The target is a bacterial glycine cleavage system H protein, which carries reaction intermediates between enzymes on a lipoyl arm. The binding site is a patch of its beta strands and neighbouring loops.

Target sequence: MAVVNGCNIPEDLLYDVDAEANAFTWAKDNGDGTFTIGLTSVATAMAGRLVAYTPKKVGKSVERRKSVATIESGKWVGPVPSPLSGEIVEINESLKGNPALVNDDPYGAGWIAKIKPSNPDEVGQLLKGQSAIDALTKVINEKGIKCG

Starting minibinder, 94 residues: EIKYPKDATEKDKKLAEKIVKVIKEEIKKAFKGIEEEELEEGVKIEFRKDGDNVFVRYTQEDLPVFAKYDKKTGDLQIIIDQDIIVYIDLGKLQ

At the site, the target's T54, T70 and V77 to P79 offer uncharged surface beside the acidic E72. Its loops contribute K56, K66 and the stretch from S73 to W76.

Nothing here is measured in a binding experiment; every structure and outcome is a computed prediction. Each round changes the reference, meaning the best design so far, and is judged against it. Changes are always to the binder.

## Round 1: K68I and D83S

Which direction does predicted binding move with K68I and D83S?

Result: Sharply downward. In the reference, K68 hydrogen-bonds to the backbone of target K75, and binder D83 forms a salt bridge with target K56. The variant cannot be placed reliably on the target. Losing these polar links may be why, but the changes cannot be judged separately.

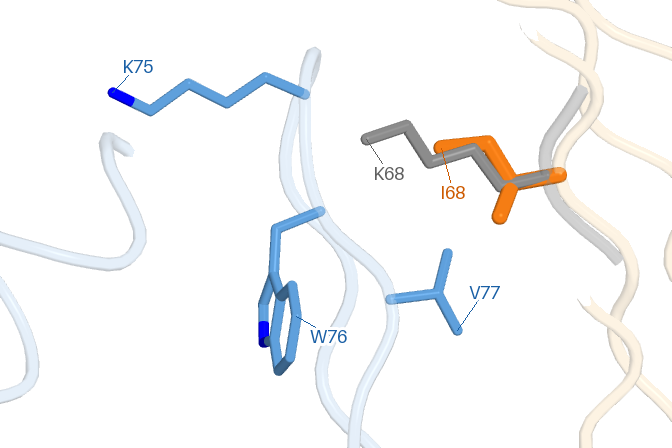
K68I near target K75, W76 and V77, with the old side chain gray, the new one orange and target residues blue. The close-ups each come from a single predicted structure, whose polar contacts are dashed; only those that persist from model to model count as bonds in the text.

## Round 2: R48D and K68R

Would R48D with K68R be a gain or a loss for binding?

Result: A large predicted loss. Binder R48 pairs with target E72 and bonds to the backbone of target S73, whereas aspartate finds no lasting partner. Binder R68 touches target V77 in place of K75, and binder F55 loses target V77. Putting an acid where a base faced the target's glutamate is a plausible cause.

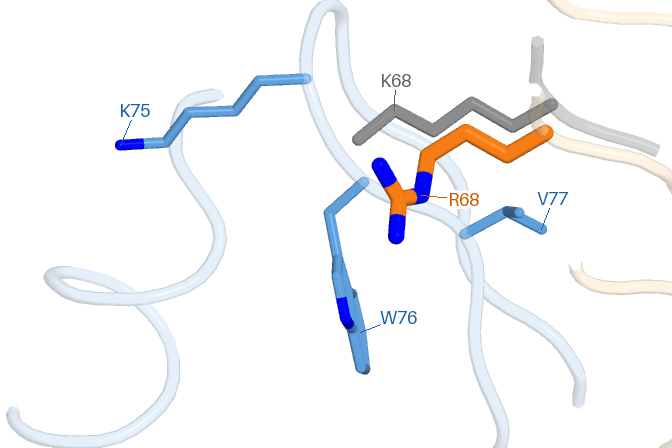
K68R beside target K75, W76 and V77.

## Round 3: K68E and Q77I

How does binding shift, if at all, with K68E and Q77I?

Result: It is predicted to shift far downward. Binder K68 and Q77 hydrogen-bond to the target backbone at K75 and V77, respectively. Neither new side chain would normally donate such a bond, which may matter, though the modelled complex is too uncertain to show new contacts.

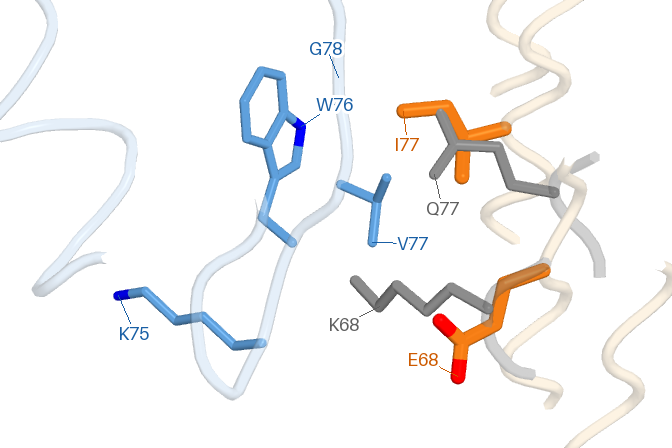
K68E and Q77I with target K75 through G78.

## Round 4: R48Y and N53Q

Does the variant with R48Y and N53Q show enhanced affinity over the reference?

Result: No, predicted affinity is greatly diminished, and no dependable binding arrangement emerges. Binder N53 only grazes target G74 and K75, so suspicion falls more on R48Y, which removes the charge facing target E72. The pair cannot settle this.

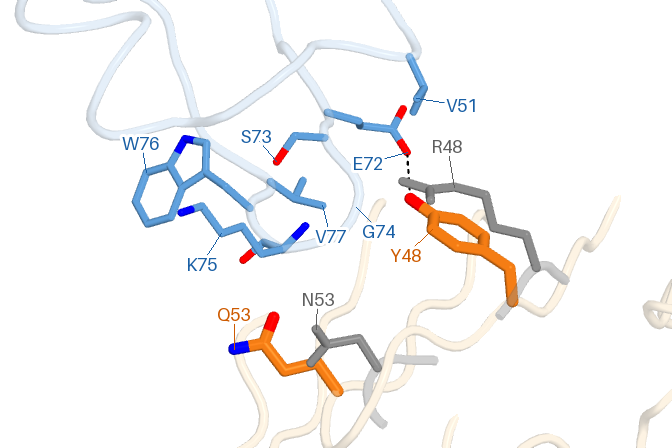
R48Y and N53Q near target V51 and E72 through V77.

## Round 5: F55D and I85M

Put plainly, do F55D and I85M help or harm binding?

Result: They harm predicted binding severely. Binder F55 lies against target G74, K75 and V77, while binder I85 rests on target P79. The variant has no trustworthy placement. Exchanging an interface ring for a charge that prefers water is probably costly, though I85M may contribute.

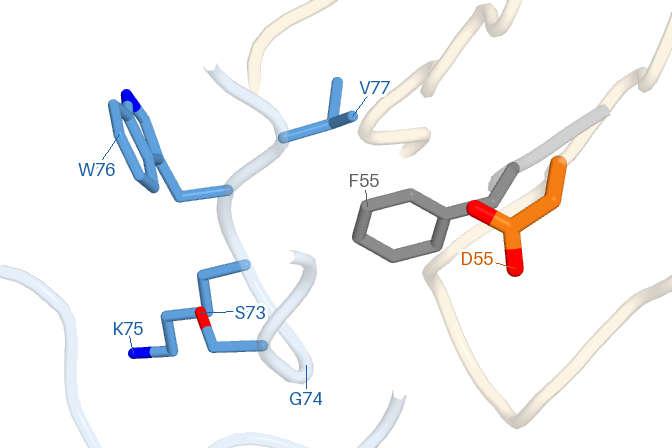
F55D beside target S73 through V77.

## Round 6: D83H

Should we expect D83H to boost binding?

Result: No, expect a steep decline. Binder D83, on strand 6, pairs with the target's K56, touches its K66 and bonds to its S67 backbone. With histidine, the binder's position becomes uncertain. This lone change suggests that a small acid suits these target lysines.

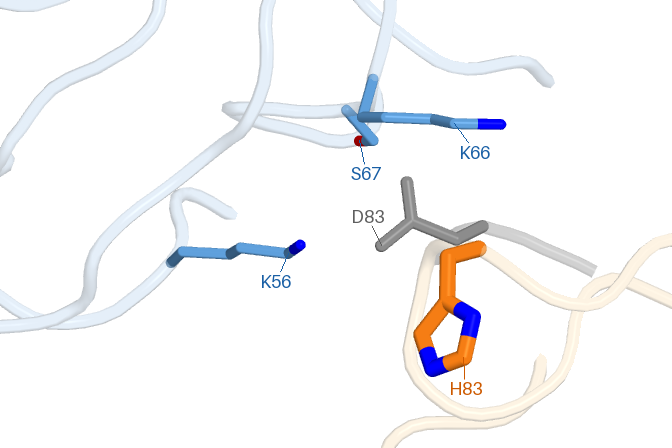
D83H with target K56, K66 and S67.

## Round 7: D50E and K68L

In which direction do D50E and K68L move binding?

Result: Upward, in the prediction, and both changes enter the reference. Binder E50 touches target G74, as the aspartate did. On strand 4, binder L68 gives up the bond to target K75 and settles against target W76 and V77, while binder F55 loses target V77. The leucine's nonpolar contact is a likely benefit, but its effect is not isolated.

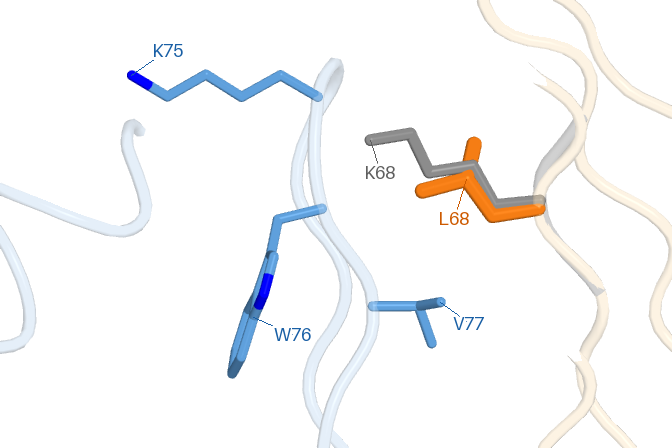
K68L next to target K75, W76 and V77.

## Round 8: V20I

Is V20I a gain or a loss for binding?

Result: Neither one; predicted binding is about the same. Position 20 lies in the binder's first helix, where neither side chain keeps contact with the target. The reference retains valine.

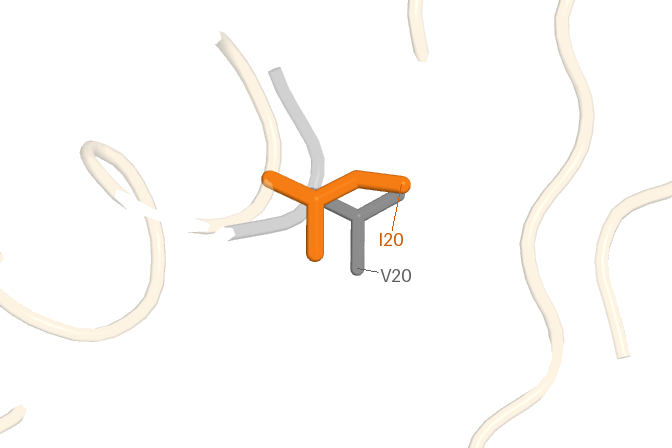
V20I, with no target residue near enough to draw.

## Round 9: R48D

Does binding shift with R48D alone, and which way?

Result: Modelled binding shifts steeply downward. The salt bridge from binder strand 2 to target E72 disappears. Binder E50 also loses target G74, and binder F55 loses target K75. This charge reversal is damaging even without K68R, suggesting that the arginine helps hold its neighbours against the target loop.

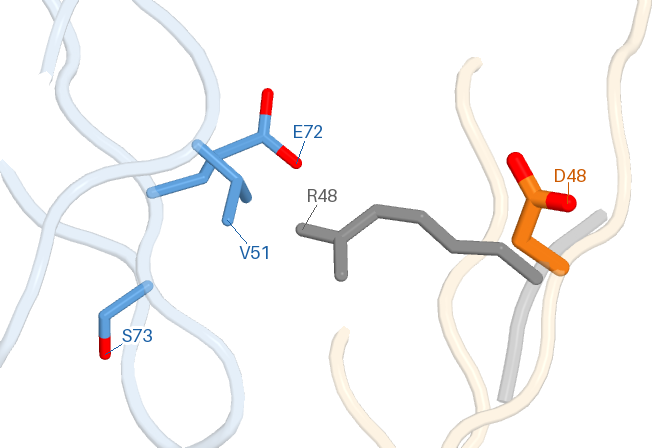
R48D near target V51, E72 and S73.

## Round 10: F55I

Does F55I enhance affinity over the reference?

Result: No, computed affinity is much diminished. On binder strand 3, phenylalanine covers target G74 and K75, while isoleucine meets target W76 and V77. Binder N53 gains contact with target K75, but binder N53 and Q77 lose their bonds to the target backbone, and binder L68 loses target V77. Being nonpolar is apparently not enough; the flat ring may help seat the surrounding residues.

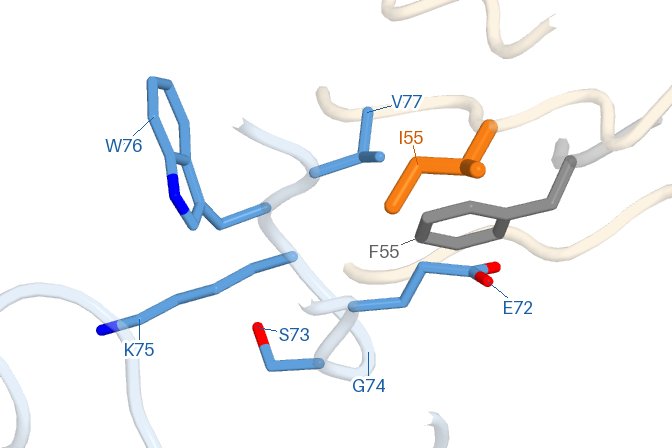
F55I alongside target E72 through V77.

## Round 11: R48Y and F55M

Do R48Y and F55M help binding or harm it?

Result: They are predicted to harm it badly. Binder Y48 makes no lasting contact to replace the salt bridge with target E72. Binder M55 only brushes target S73, leaving target G74 and K75. Both positions have proved sensitive on their own, so either change could explain the drop.

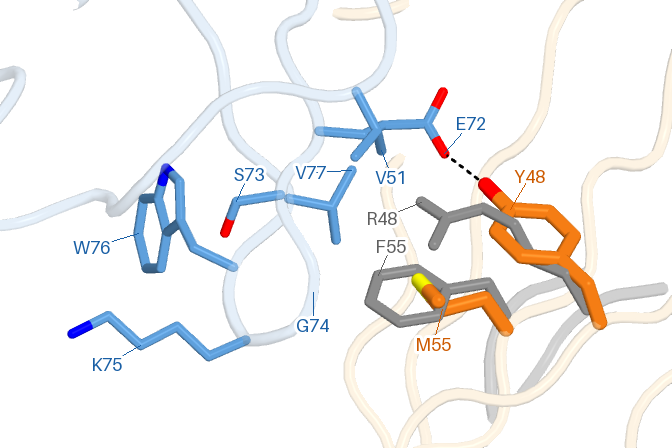
F55M and R48Y with target V51 and E72 through V77.

## Round 12: Q77K and Q82S

Is a boost in binding likely from Q77K and Q82S?

Result: No, expect a large decline. Binder K77 keeps the bond to the backbone of target V77. Binder S82 still bonds to target T70 but no longer reaches target T54 or K56, although binder D83 gains contact with target S67. Serine may be too short, or the added charge may be unwelcome.

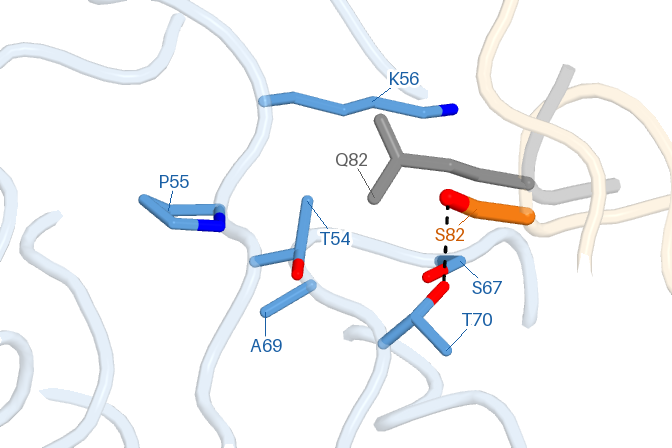
Q82S near target T54, K56, S67 and T70.

## Round 13: Q82H

Which way does binding move with Q82H?

Result: Predicted binding moves upward, and H82 joins the reference. This binder loop residue keeps its hydrogen bond to target T70 and its contact with target K56. It now leans against target T54 instead of bonding to that backbone, while binder F66 loses target E72. The ring may fit well because it offers both a broad face and a polar edge.

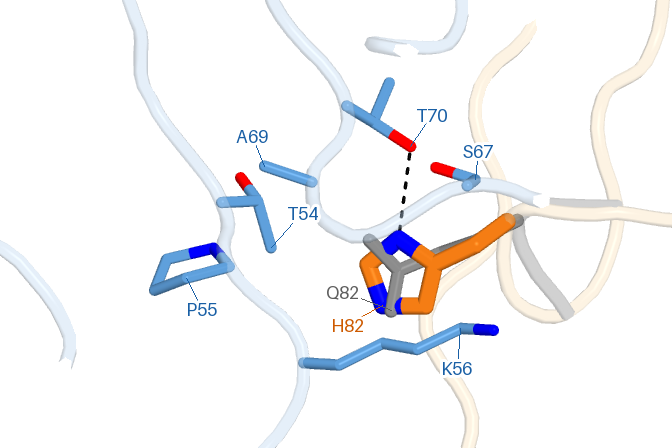
Q82H among target T54, K56, S67 and T70.

## Round 14: F66I and I79W

Would F66I with I79W bring a gain or a loss in binding?

Result: A heavy predicted loss. Binder I66 keeps target T70 and V77 but trades target T54 for E72, and binder P64 picks up target T54. Binder W79 extends beyond target V77 and G78 to P79. Meanwhile, binder I85 loses target P79 and binder F55 loses target K75. Tryptophan may crowd its neighbours, though removing the phenylalanine could matter as much.

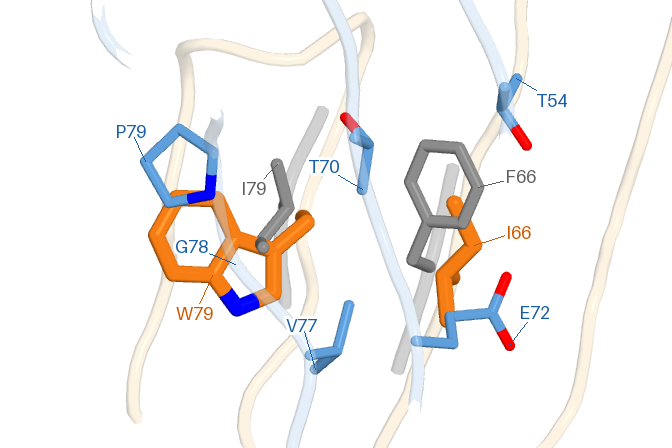
F66I and I79W with target T54, T70, E72 and V77 through P79.

## Round 15: D62Y and L68V

How, if at all, do D62Y and L68V shift binding?

Result: Computed binding shifts far downward. Binder Y62 touches target K57 but cannot keep the aspartate's salt bridge to it. Binder V68 loses target W76 and V77, although binder F55 regains the latter. Valine seems too short for that surface, but the lost charge pair may also count.

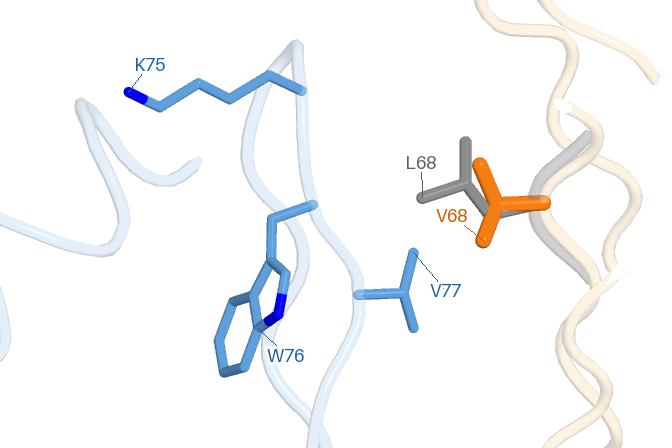
L68V beside target K75, W76 and V77.

## Round 16: E46K and E61G

Does the variant with E46K and E61G have enhanced affinity over the reference?

Result: Yes, predicted affinity is enhanced, and both changes are kept. Neither binder position, 46 on strand 2 or 61 in a loop, has a lasting target contact before or after. Elsewhere, binder D7 gains a salt bridge with target K66 and binder F55 reaches target W76, while binder D62 loses target K57 and binder F66 loses target V77. These contacts do not clearly explain the improvement.

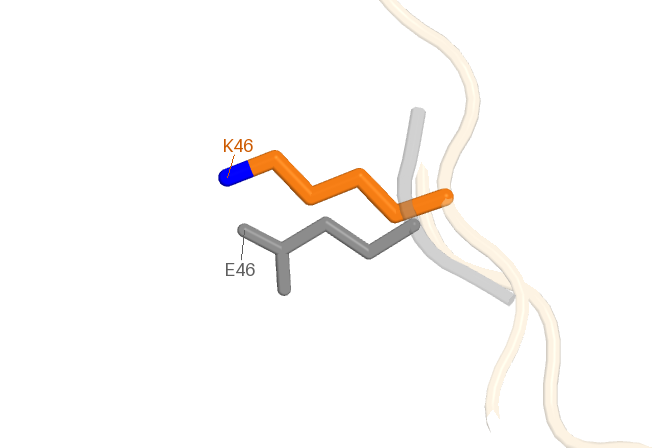
E46K, with no target residue close enough to show.

## The final design and what this target wants

The best design carries D50E, K68L, Q82H, E46K and E61G. It is predicted to bind far better than the start, with a confidently modelled interface.

Final sequence: EIKYPKDATEKDKKLAEKIVKVIKEEIKKAFKGIEEEELEEGVKIKFRKEGDNVFVRYTQGDLPVFALYDKKTGDLQIIIDHDIIVYIDLGKLQ

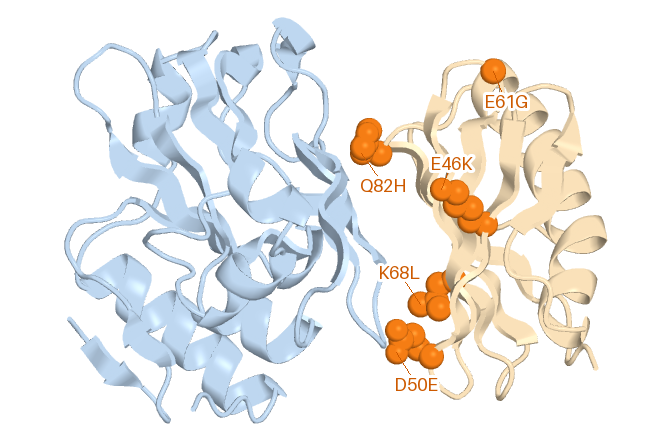
The final complex, with the target pale blue, the binder pale orange and side chains that differ from the start as orange spheres.

The predictions favor matching the target's charges. Binder R48 and R57 pair with target E72, while binder D83 and D7 pair with target K56 and K66, respectively. Single changes give the clearest support for a base at binder position 48 and an acid at 83.

Along target G74 to P79, they favor nonpolar side chains of suitable shape: on the binder, an aromatic ring at 55, leucine at 68, and isoleucines at 79 and 85. Nearby, binder F66 covers target T54 and T70. Of these binder positions, only 55 is tested alone, so the other preferences are less certain.

Polar side chains complete the fit. Binder N53 and Q77 bond to the target backbone at G74 and V77, and histidine is favored at binder position 82, reaching target T54 and K56 while bonding to target T70.

The predictions argue against placing an acid opposite target E72, removing the acid beside target K56, or giving up the binder's ring at 55. More tentatively, they discourage shortening binder residues 68 and 82 or enlarging 79.